Biochemist: The target is the Trm112p-like protein from unclassified Phytomonas, and the binder is a nanobody.

Target sequence: MRLLTHNFIACLRCEAFPLEINASEVKIIPLEFDTEFTRCMLARIEWSYFLKAYQALQAKHDIVHSGNECGSFSFPESLEAADLSDDSELLHALHYAMNMVDVKSGVLRCSACETTYEINDFIPNFVLEGGK

Starting nanobody sequence: EVQLVESGGGLVQAGGSLRLSCAASGSDYIILAMGWYRQAPGKQRVVVASIMSVGRAYYSNSVKGRFTISRDNAKNTVYLQMNSLKPEDTAVYYCWLFSINDREYWGQGTQVTVSS

In silico complex, binder last:
Amino acid sequence: MRLLTHNFIACLRCEAFPLEINASEVKIIPLEFDTEFTRCMLARIEWSYFLKAYQALQAKHDIVHSGNECGSFSFPESLEAADLSDDSELLHALHYAMNMVDVKSGVLRCSACETTYEINDFIPNFVLEGGK
Amino acid sequence: EVQLVESGGGLVQAGGSLRLSCAASGSDYIILAMGWYRQAPGKQRVVVASIMSVGRAYYSNSVKGRFTISRDNAKNTVYLQMNSLKPEDTAVYYCWLFSINDREYWGQGTQVTVSS
């Protein structure tokens, strides 16, 4: 699960957002830099929730910090006045954090109703108990 | 492969209303977001509105308060209610879908024309 994708997922039972990530394995998956996609997705995510999730992964998983030179970049709390030009270090770091940081294994947990969703081989499982 | 089927475009007078719909079909996938872009003559395609699977909506400043996006997850369908239409809203409107496999999908577009 790309870290970008987490910001599009809510609990299927109670619609609480965001879900807590408990990652057991994180990978850095190289992707070609796409400035248009990165800017487009940045306008659609909740930045405060994205930043908290990214910082939590950085703290727990050394590969997030050291797996790429962008891993040491410090993000601002607000992007409202940020320079998102094609050549900016910020936009490159956003591409890394959003598109290249990938949760291979772990659990998504709803803090409201405690429902869990397993992440196996990069894919969250949304099949609920008693599934049809 | 995902297919998007758009409907509801047409000609309307300024101050009028239209409702666009877009149904998604295809192979098994999880939809993360759906939405609408538009392309006016001689301009780039720009976002109009989008909605996450959880119902969180985004609107561009030019349509905020006039347009309402909604979804029916059971039908994999997104709707755009366009009220108080202006000549500036004249464009080809494209359905957009973002999936869990990090792919974007686009509809063929539907023409909306707002006459003064």

Structural biologist: Every structure and every outcome we discuss is computed; no measured affinities stand behind them, so "tighter" and "looser" are predictions throughout.

Biochemist: Take serine 50 to arginine, in CDR2. Relative to the starting design, is this variant a tighter or a looser binder of the target?

Structural biologist: Looser, by prediction, so the starting design remains the working design. Ser50 is a small residue resting against the target's Arg44. The model doesn't settle on a reliable position for the arginine, so its contacts can't be read. A likely reason for the drop is that the substitution sets a bulky positive charge near another positive charge.

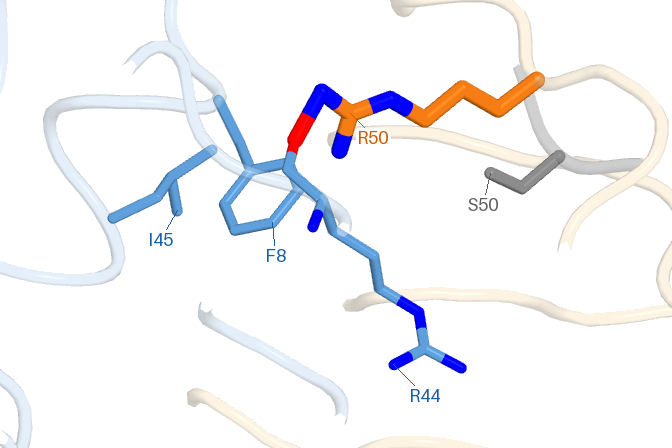
Serine 50 to arginine in CDR2, with the old side chain in gray, the new one in orange and the target's Phe8, Arg44 and Ile45 in blue. These views use one predicted model apiece and draw its polar contacts as dashes; a bond that most other predictions lack is treated as absent in the text.

Biochemist: True or false: tryptophan 96 to valine, in CDR3, makes the nanobody a weaker binder of the target.

Structural biologist: True, it is predicted to become weaker, and the working design is unchanged. Trp96 lies across the target's Met41 and Arg44. Valine's placement is uncertain in the model, but it is much smaller and has no aromatic ring, so it probably can't cover the same surface.

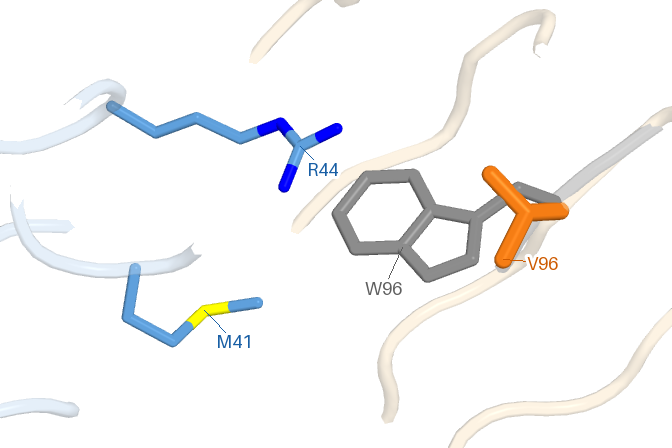
Tryptophan 96 to valine, laid onto the earlier design's pose, near the target's Met41 and Arg44.

Biochemist: Which direction does the affinity for the target move with serine 53 to arginine, in CDR2?

Structural biologist: Upward, in the predictions, and this variant becomes the working design. The contacts don't really explain it. Ser53 has no lasting contact with the target, and Arg53 only grazes the target's Leu12. Elsewhere, the nanobody's Leu32 gains packing on the target's Ile9, and Phe98 gains packing on Thr5. Less helpfully, the nanobody's Asp102 now sits close to the target's own Asp102, a pairing of like charges.

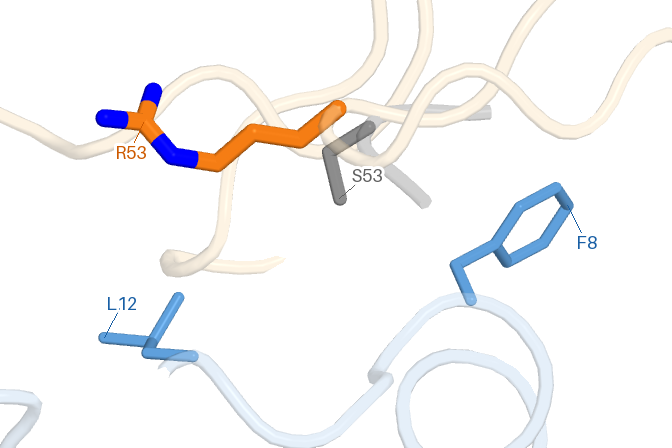
Serine 53 to arginine in CDR2, with the target's Phe8 and Leu12.

Biochemist: Next, aspartate 102 to glutamate, in CDR3. Tighter or looser than the working design?

Structural biologist: Tighter, by prediction, and it is carried forward. Asp102 already forms a salt bridge with the target's Arg2 and hydrogen bonds to Arg2's backbone and to Thr5. Glu102 keeps all of these, adds packing on Thr5, and its own backbone now hydrogen bonds to Arg2. The simplest inference is that the same charge on a longer side chain reaches this patch better. The like charge of the target's Asp102 is still nearby. Elsewhere, Ser50 gains a hydrogen bond to Arg44 while Tyr37 loses one.

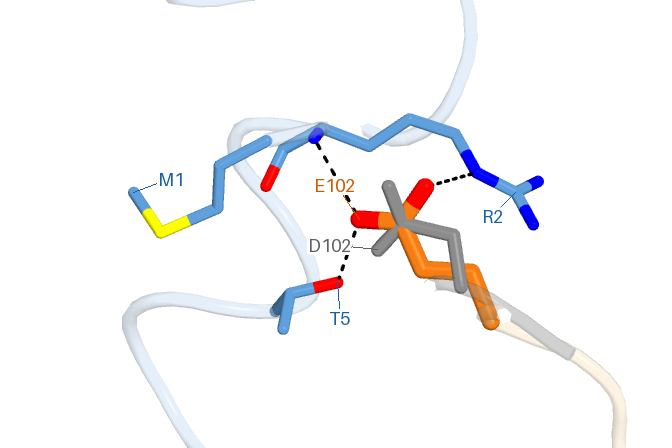
Aspartate 102 to glutamate in CDR3, with the target's Met1, Arg2 and Thr5.

Biochemist: True or false: serine 50 to leucine makes the working design a weaker binder.

Structural biologist: True, and by a large margin in the predictions; the working design stays. Ser50 now hydrogen bonds to the target's Arg44. Leu50 packs on Arg44 instead, and Trp96 loses its own packing there. Leucine's side chain can't hydrogen bond, which plausibly makes it a poor partner for a charged arginine.

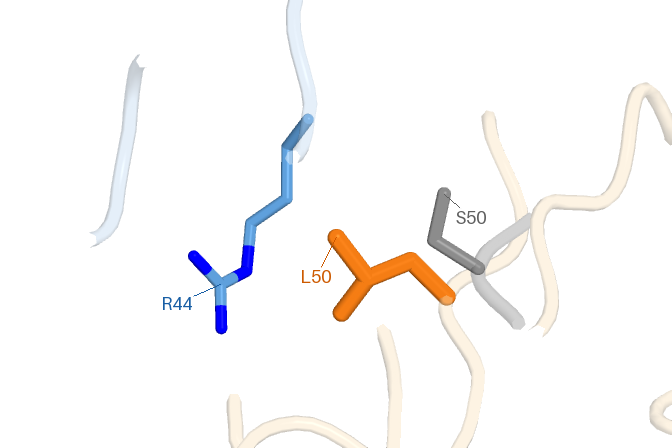
Serine 50 to leucine in CDR2, with the target's Arg44.

Biochemist: Which way does affinity move with phenylalanine 98 to arginine, in CDR3?

Structural biologist: Sharply downward, as modelled, so the substitution is not kept. Phe98 packs on the target's Phe8 and Met41. The arginine has no dependable position in the model. A charged side chain probably suits this greasy surface badly.

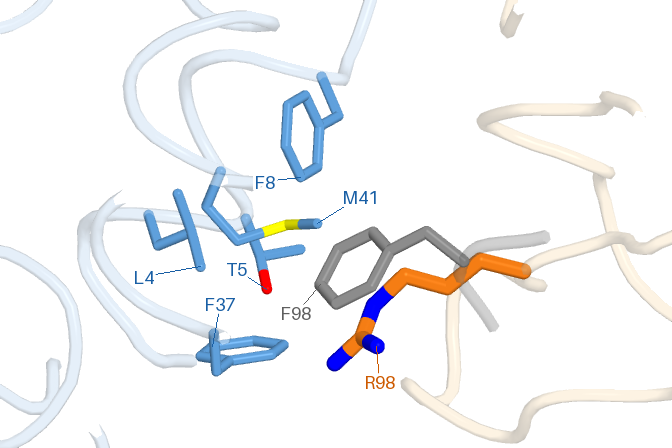
Phenylalanine 98 to arginine in CDR3, with the target's Leu4, Thr5, Phe8, Phe37 and Met41.

Biochemist: Back to position 96, with tryptophan to lysine. Is that variant tighter or looser?

Structural biologist: Much looser, by prediction, and the working design holds. In it, Trp96 packs on the target's Phe8, Met41 and Arg44. Where the lysine goes is unclear, but it gives up the broad aromatic surface, as valine does, and also brings a positive charge towards Arg44.

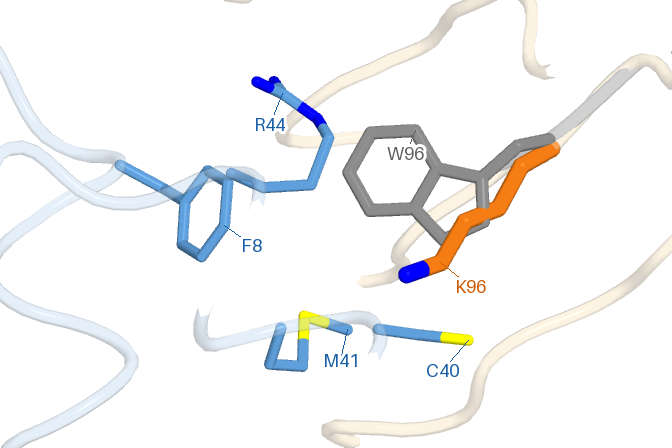
Tryptophan 96 to lysine, laid onto the earlier design's pose, near the target's Phe8, Cys40, Met41 and Arg44.

Biochemist: True or false: alanine 33 to isoleucine, in CDR1, weakens binding to the target.

Structural biologist: False; it is predicted to strengthen it, and Ile33 joins the working design. Ala33 makes only slight contact with the target's Phe8, whereas Ile33 packs on both Phe8 and Arg44. The larger hydrophobic side chain likely fills space that alanine leaves open. Val54 also regains packing on the target's Ala10.

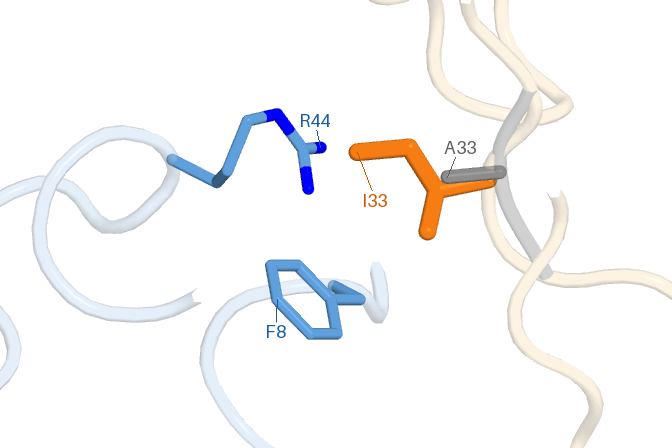
Alanine 33 to isoleucine in CDR1, with the target's Phe8 and Arg44.

Biochemist: Now two CDR3 substitutions together: tryptophan 96 to arginine and glutamate 102 to serine. Which direction does affinity move?

Structural biologist: Far downward, in the predictions, so neither is kept. Arg96 has only marginal contact with the target's Phe37 and Met41. Ser102 still packs on Arg2 and hydrogen bonds to Thr5, but the salt bridge to Arg2 is gone, as serine carries no charge. New contacts from Tyr29, Ile30 and Tyr58 don't rescue the variant. The pair can't tell us how much each substitution costs.

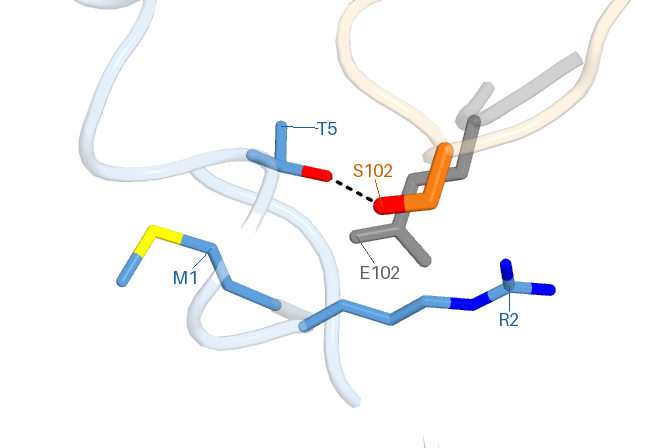
Glutamate 102 to serine in CDR3, with the target's Met1, Arg2 and Thr5.

Biochemist: Glutamate 104 to isoleucine, also in CDR3: tighter or looser than the working design?

Structural biologist: Neither; predicted affinity is about the same, and the working design keeps Glu104. That glutamate packs on the target's Phe37. Ile104 packs on Phe37 and Met41, but Phe98 moves off Met41 and onto Leu4. The local gain and loss may roughly cancel.

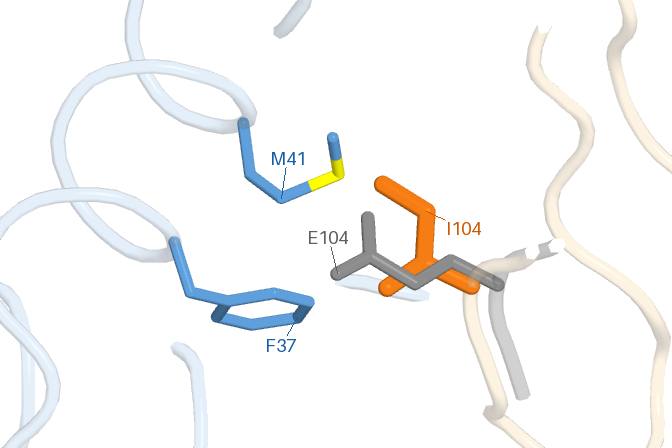
Glutamate 104 to isoleucine in CDR3, with the target's Phe37 and Met41.

Biochemist: True or false: glutamate 102 to isoleucine makes a weaker binder.

Structural biologist: True, and much weaker by prediction; Glu102 stays. The isoleucine isn't placed with any certainty. What it cannot do is replace the glutamate's charge, so the salt bridge to the target's Arg2 and the side chain's hydrogen bonds to Arg2 and Thr5 have no substitute.

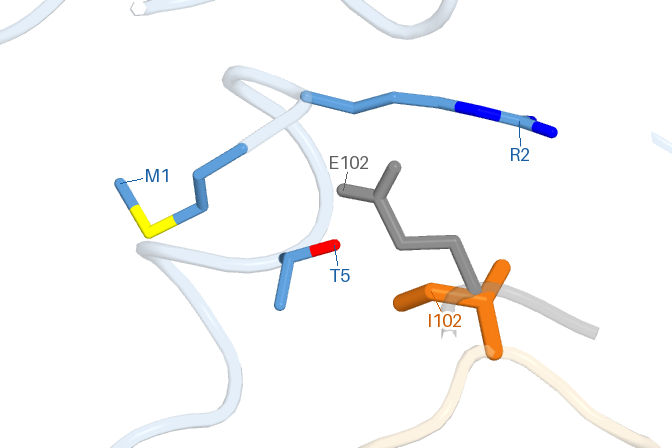
Glutamate 102 to isoleucine in CDR3, with the target's Met1, Arg2 and Thr5.

Biochemist: Another pair: leucine 32 to isoleucine in CDR1, with phenylalanine 98 to tyrosine in CDR3. Where does affinity go?

Structural biologist: Upward, as predicted, and both substitutions enter the working design. Ile32 keeps leucine's packing on the target's Phe8 and Ile9. Tyr98 still packs on Thr5 and Phe8, and gains a hydrogen bond to Thr5, though it gives up Met41. Tyrosine keeps an aromatic ring while adding a polar group, which may help here, but the two changes aren't separated.

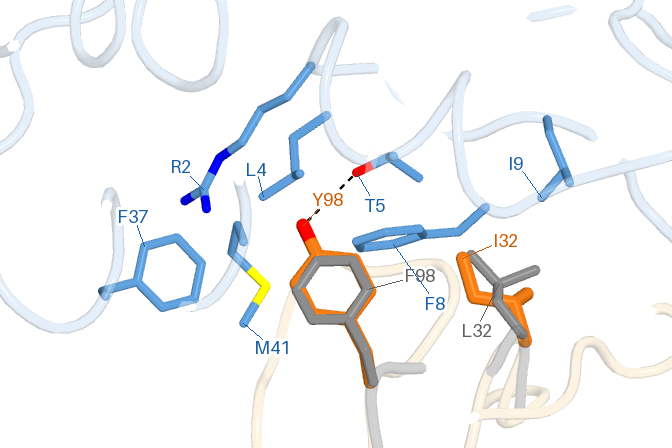
Leucine 32 to isoleucine and phenylalanine 98 to tyrosine, with the target's Arg2, Leu4, Thr5, Phe8, Ile9, Phe37 and Met41.

Biochemist: Isoleucine 33 to arginine, then. Tighter or looser?

Structural biologist: Looser, by prediction, so Ile33 remains. Arg33 still packs on the target's Phe8 and Arg44, and even hydrogen bonds to Arg44's backbone. Elsewhere, though, Ile30 loses Phe126, Tyr37 loses a hydrogen bond to Cys40's backbone, and Ser50 loses its hydrogen bond to Arg44. Bringing a second positive charge up to Arg44 is a plausible cause.

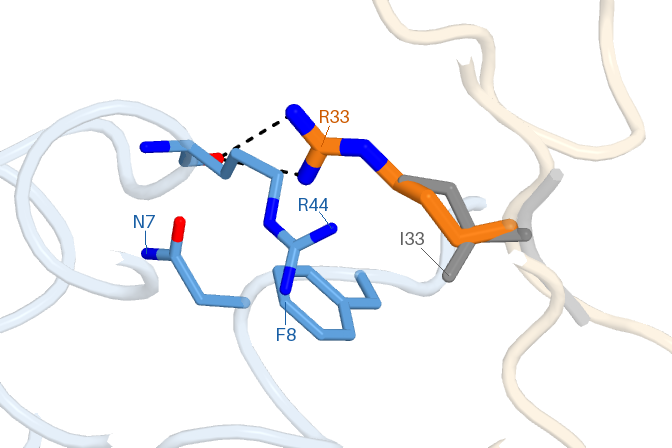
Isoleucine 33 to arginine in CDR1, with the target's Asn7, Phe8 and Arg44.

Biochemist: Four at once: serine 50 to proline, arginine 53 to histidine and arginine 56 to histidine in CDR2, plus isoleucine 100 to lysine in CDR3. True or false: binding weakens.

Structural biologist: True, and heavily, in the predictions; none is adopted. In the working design, Ser50 hydrogen bonds to the target's Arg44, Arg56 forms a salt bridge with Glu46, and Ile100 packs on Pro124 and Phe126. Arg53 has no stable contact to lose. None of the four new side chains is placed reliably, so the drop can't be assigned to any one of them.

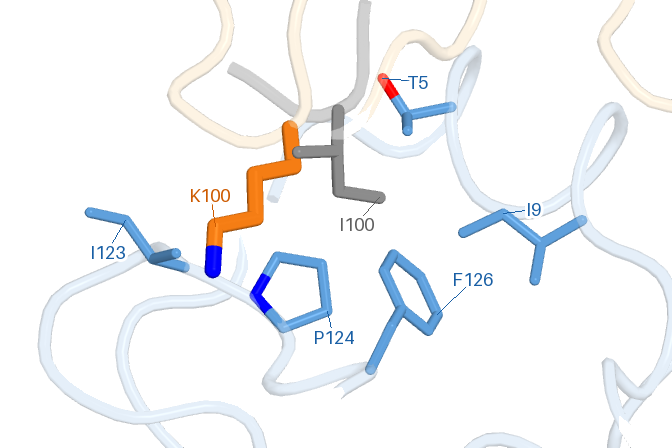
Isoleucine 100 to lysine in CDR3, with the target's Thr5, Ile9, Ile123, Pro124 and Phe126.

Biochemist: Isoleucine 30 to leucine in CDR1, with valine 54 to threonine in CDR2. Which direction this time?

Structural biologist: Downward, by prediction, and the working design stands. Leu30 keeps the target's Phe126 and adds Leu12. Thr54 keeps Glu15 but loses Leu12. Further off, Ile32 loses Ile9, and Tyr37 loses its contacts with Cys40. Those losses may outweigh the gains, but the pair doesn't show which substitution is responsible.

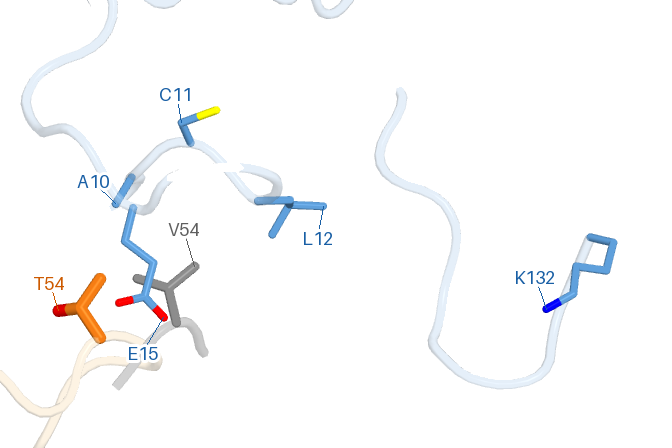
Valine 54 to threonine in CDR2, with the target's Ala10, Cys11, Leu12, Glu15 and Lys132.

Biochemist: Another set of four: methionine 52 to threonine, valine 54 to alanine and tyrosine 58 to lysine in CDR2, and serine 99 to threonine in CDR3. Tighter or looser?

Structural biologist: Tighter, in the predictions, and all four go into the working design. Thr52 keeps the target's Phe8 but drops Phe17, and Ala54 keeps Glu15 but drops Leu12. Position 99 has no steady contact before or after. The clearest gain is at position 58: Tyr58 hardly meets Ala43, while Lys58 packs on Arg44, forms a salt bridge with Glu46, and hydrogen bonds to Arg44 through its backbone. Opposite charges make that salt bridge sensible, but the set as a whole earns the result.

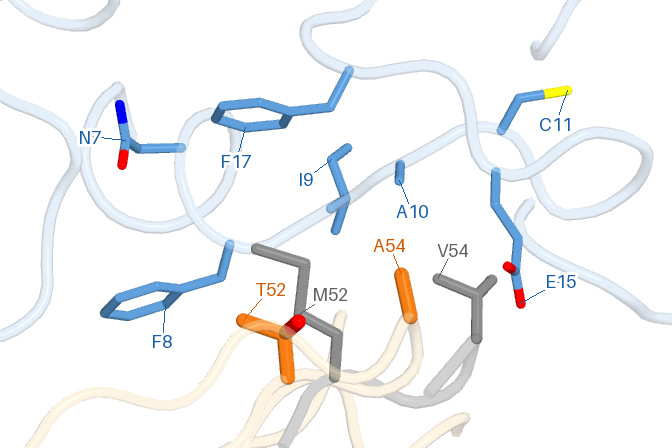
Methionine 52 to threonine and valine 54 to alanine in CDR2, with the target's Asn7, Phe8, Ile9, Ala10, Cys11, Glu15 and Phe17.

Biochemist: True or false: isoleucine 30 to asparagine weakens that design.

Structural biologist: False; predicted binding barely shifts, and Ile30 is retained. Ile30 packs on the target's Leu12 and Phe126. Asn30 instead hydrogen bonds to Phe126's backbone, while Ile32 picks up packing on Phe126 and Arg53 on Leu12. Polar contact seems to stand in for the lost greasy contact.

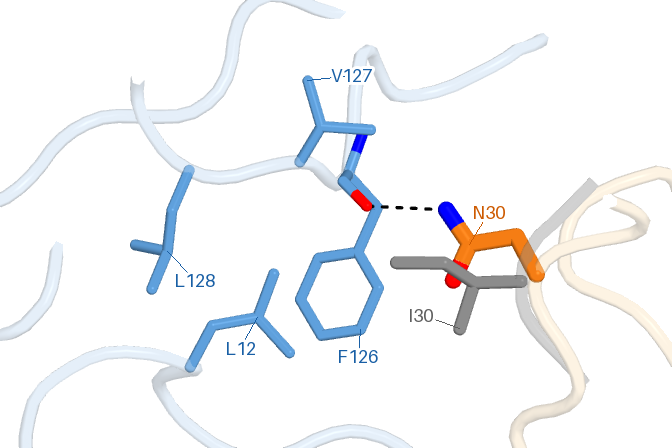
Isoleucine 30 to asparagine in CDR1, with the target's Leu12, Phe126, Val127 and Leu128.

Biochemist: So which design finishes best?

Structural biologist: The one carrying the set of four at positions 52, 54, 58 and 99, on top of the earlier gains. It is predicted to bind far more tightly than the start.

Final nanobody sequence: EVQLVESGGGLVQAGGSLRLSCAASGSDYIIIIMGWYRQAPGKQRVVVASITRAGRAKYSNSVKGRFTISRDNAKNTVYLQMNSLKPEDTAVYYCWLYTINEREYWGQGTQVTVSS

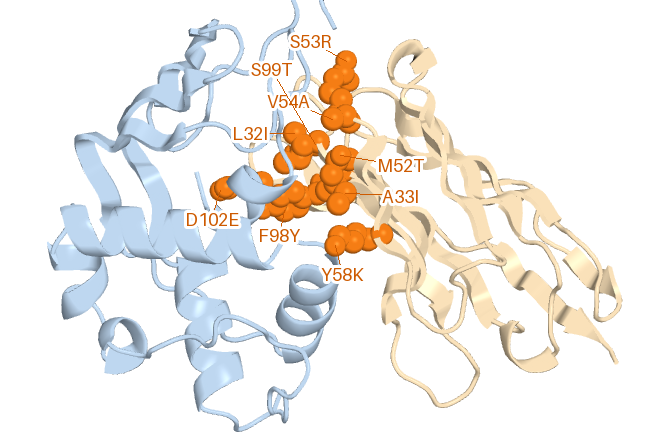
The whole final complex, with the target in pale blue, the nanobody in pale orange and the side chains that differ from the start as orange spheres.

Biochemist: What does this target want from a binder?

Structural biologist: The predictions favor an aromatic, greasy centre with charges matched at its edges. Position 96 wants tryptophan over Met41: valine and lysine both lose, and arginine fails in a pair. Position 98 wants an aromatic ring against Phe8; arginine fails badly, and tyrosine does well, though alongside isoleucine 32. Position 33 favors isoleucine over alanine or arginine.

At position 102, an acid should meet Arg2 and Thr5, with glutamate preferred to aspartate and isoleucine strongly disfavored. Position 50 should stay serine beside Arg44, since arginine and leucine both lose. Arginine at 53 helps for reasons the contacts leave open.

Some lessons are less certain because edits came together. Lysine 58 and arginine 56 both pair with Glu46, and isoleucine 100 covers Pro124 and Phe126, but none of these was tested alone. Positions 30 and 104 look tolerant: asparagine and isoleucine, respectively, change little.

Above all, avoid charge on the greasy centre, and avoid extra positive charge facing Arg44 unless, as with lysine 58, an acid such as Glu46 is there to pair with it.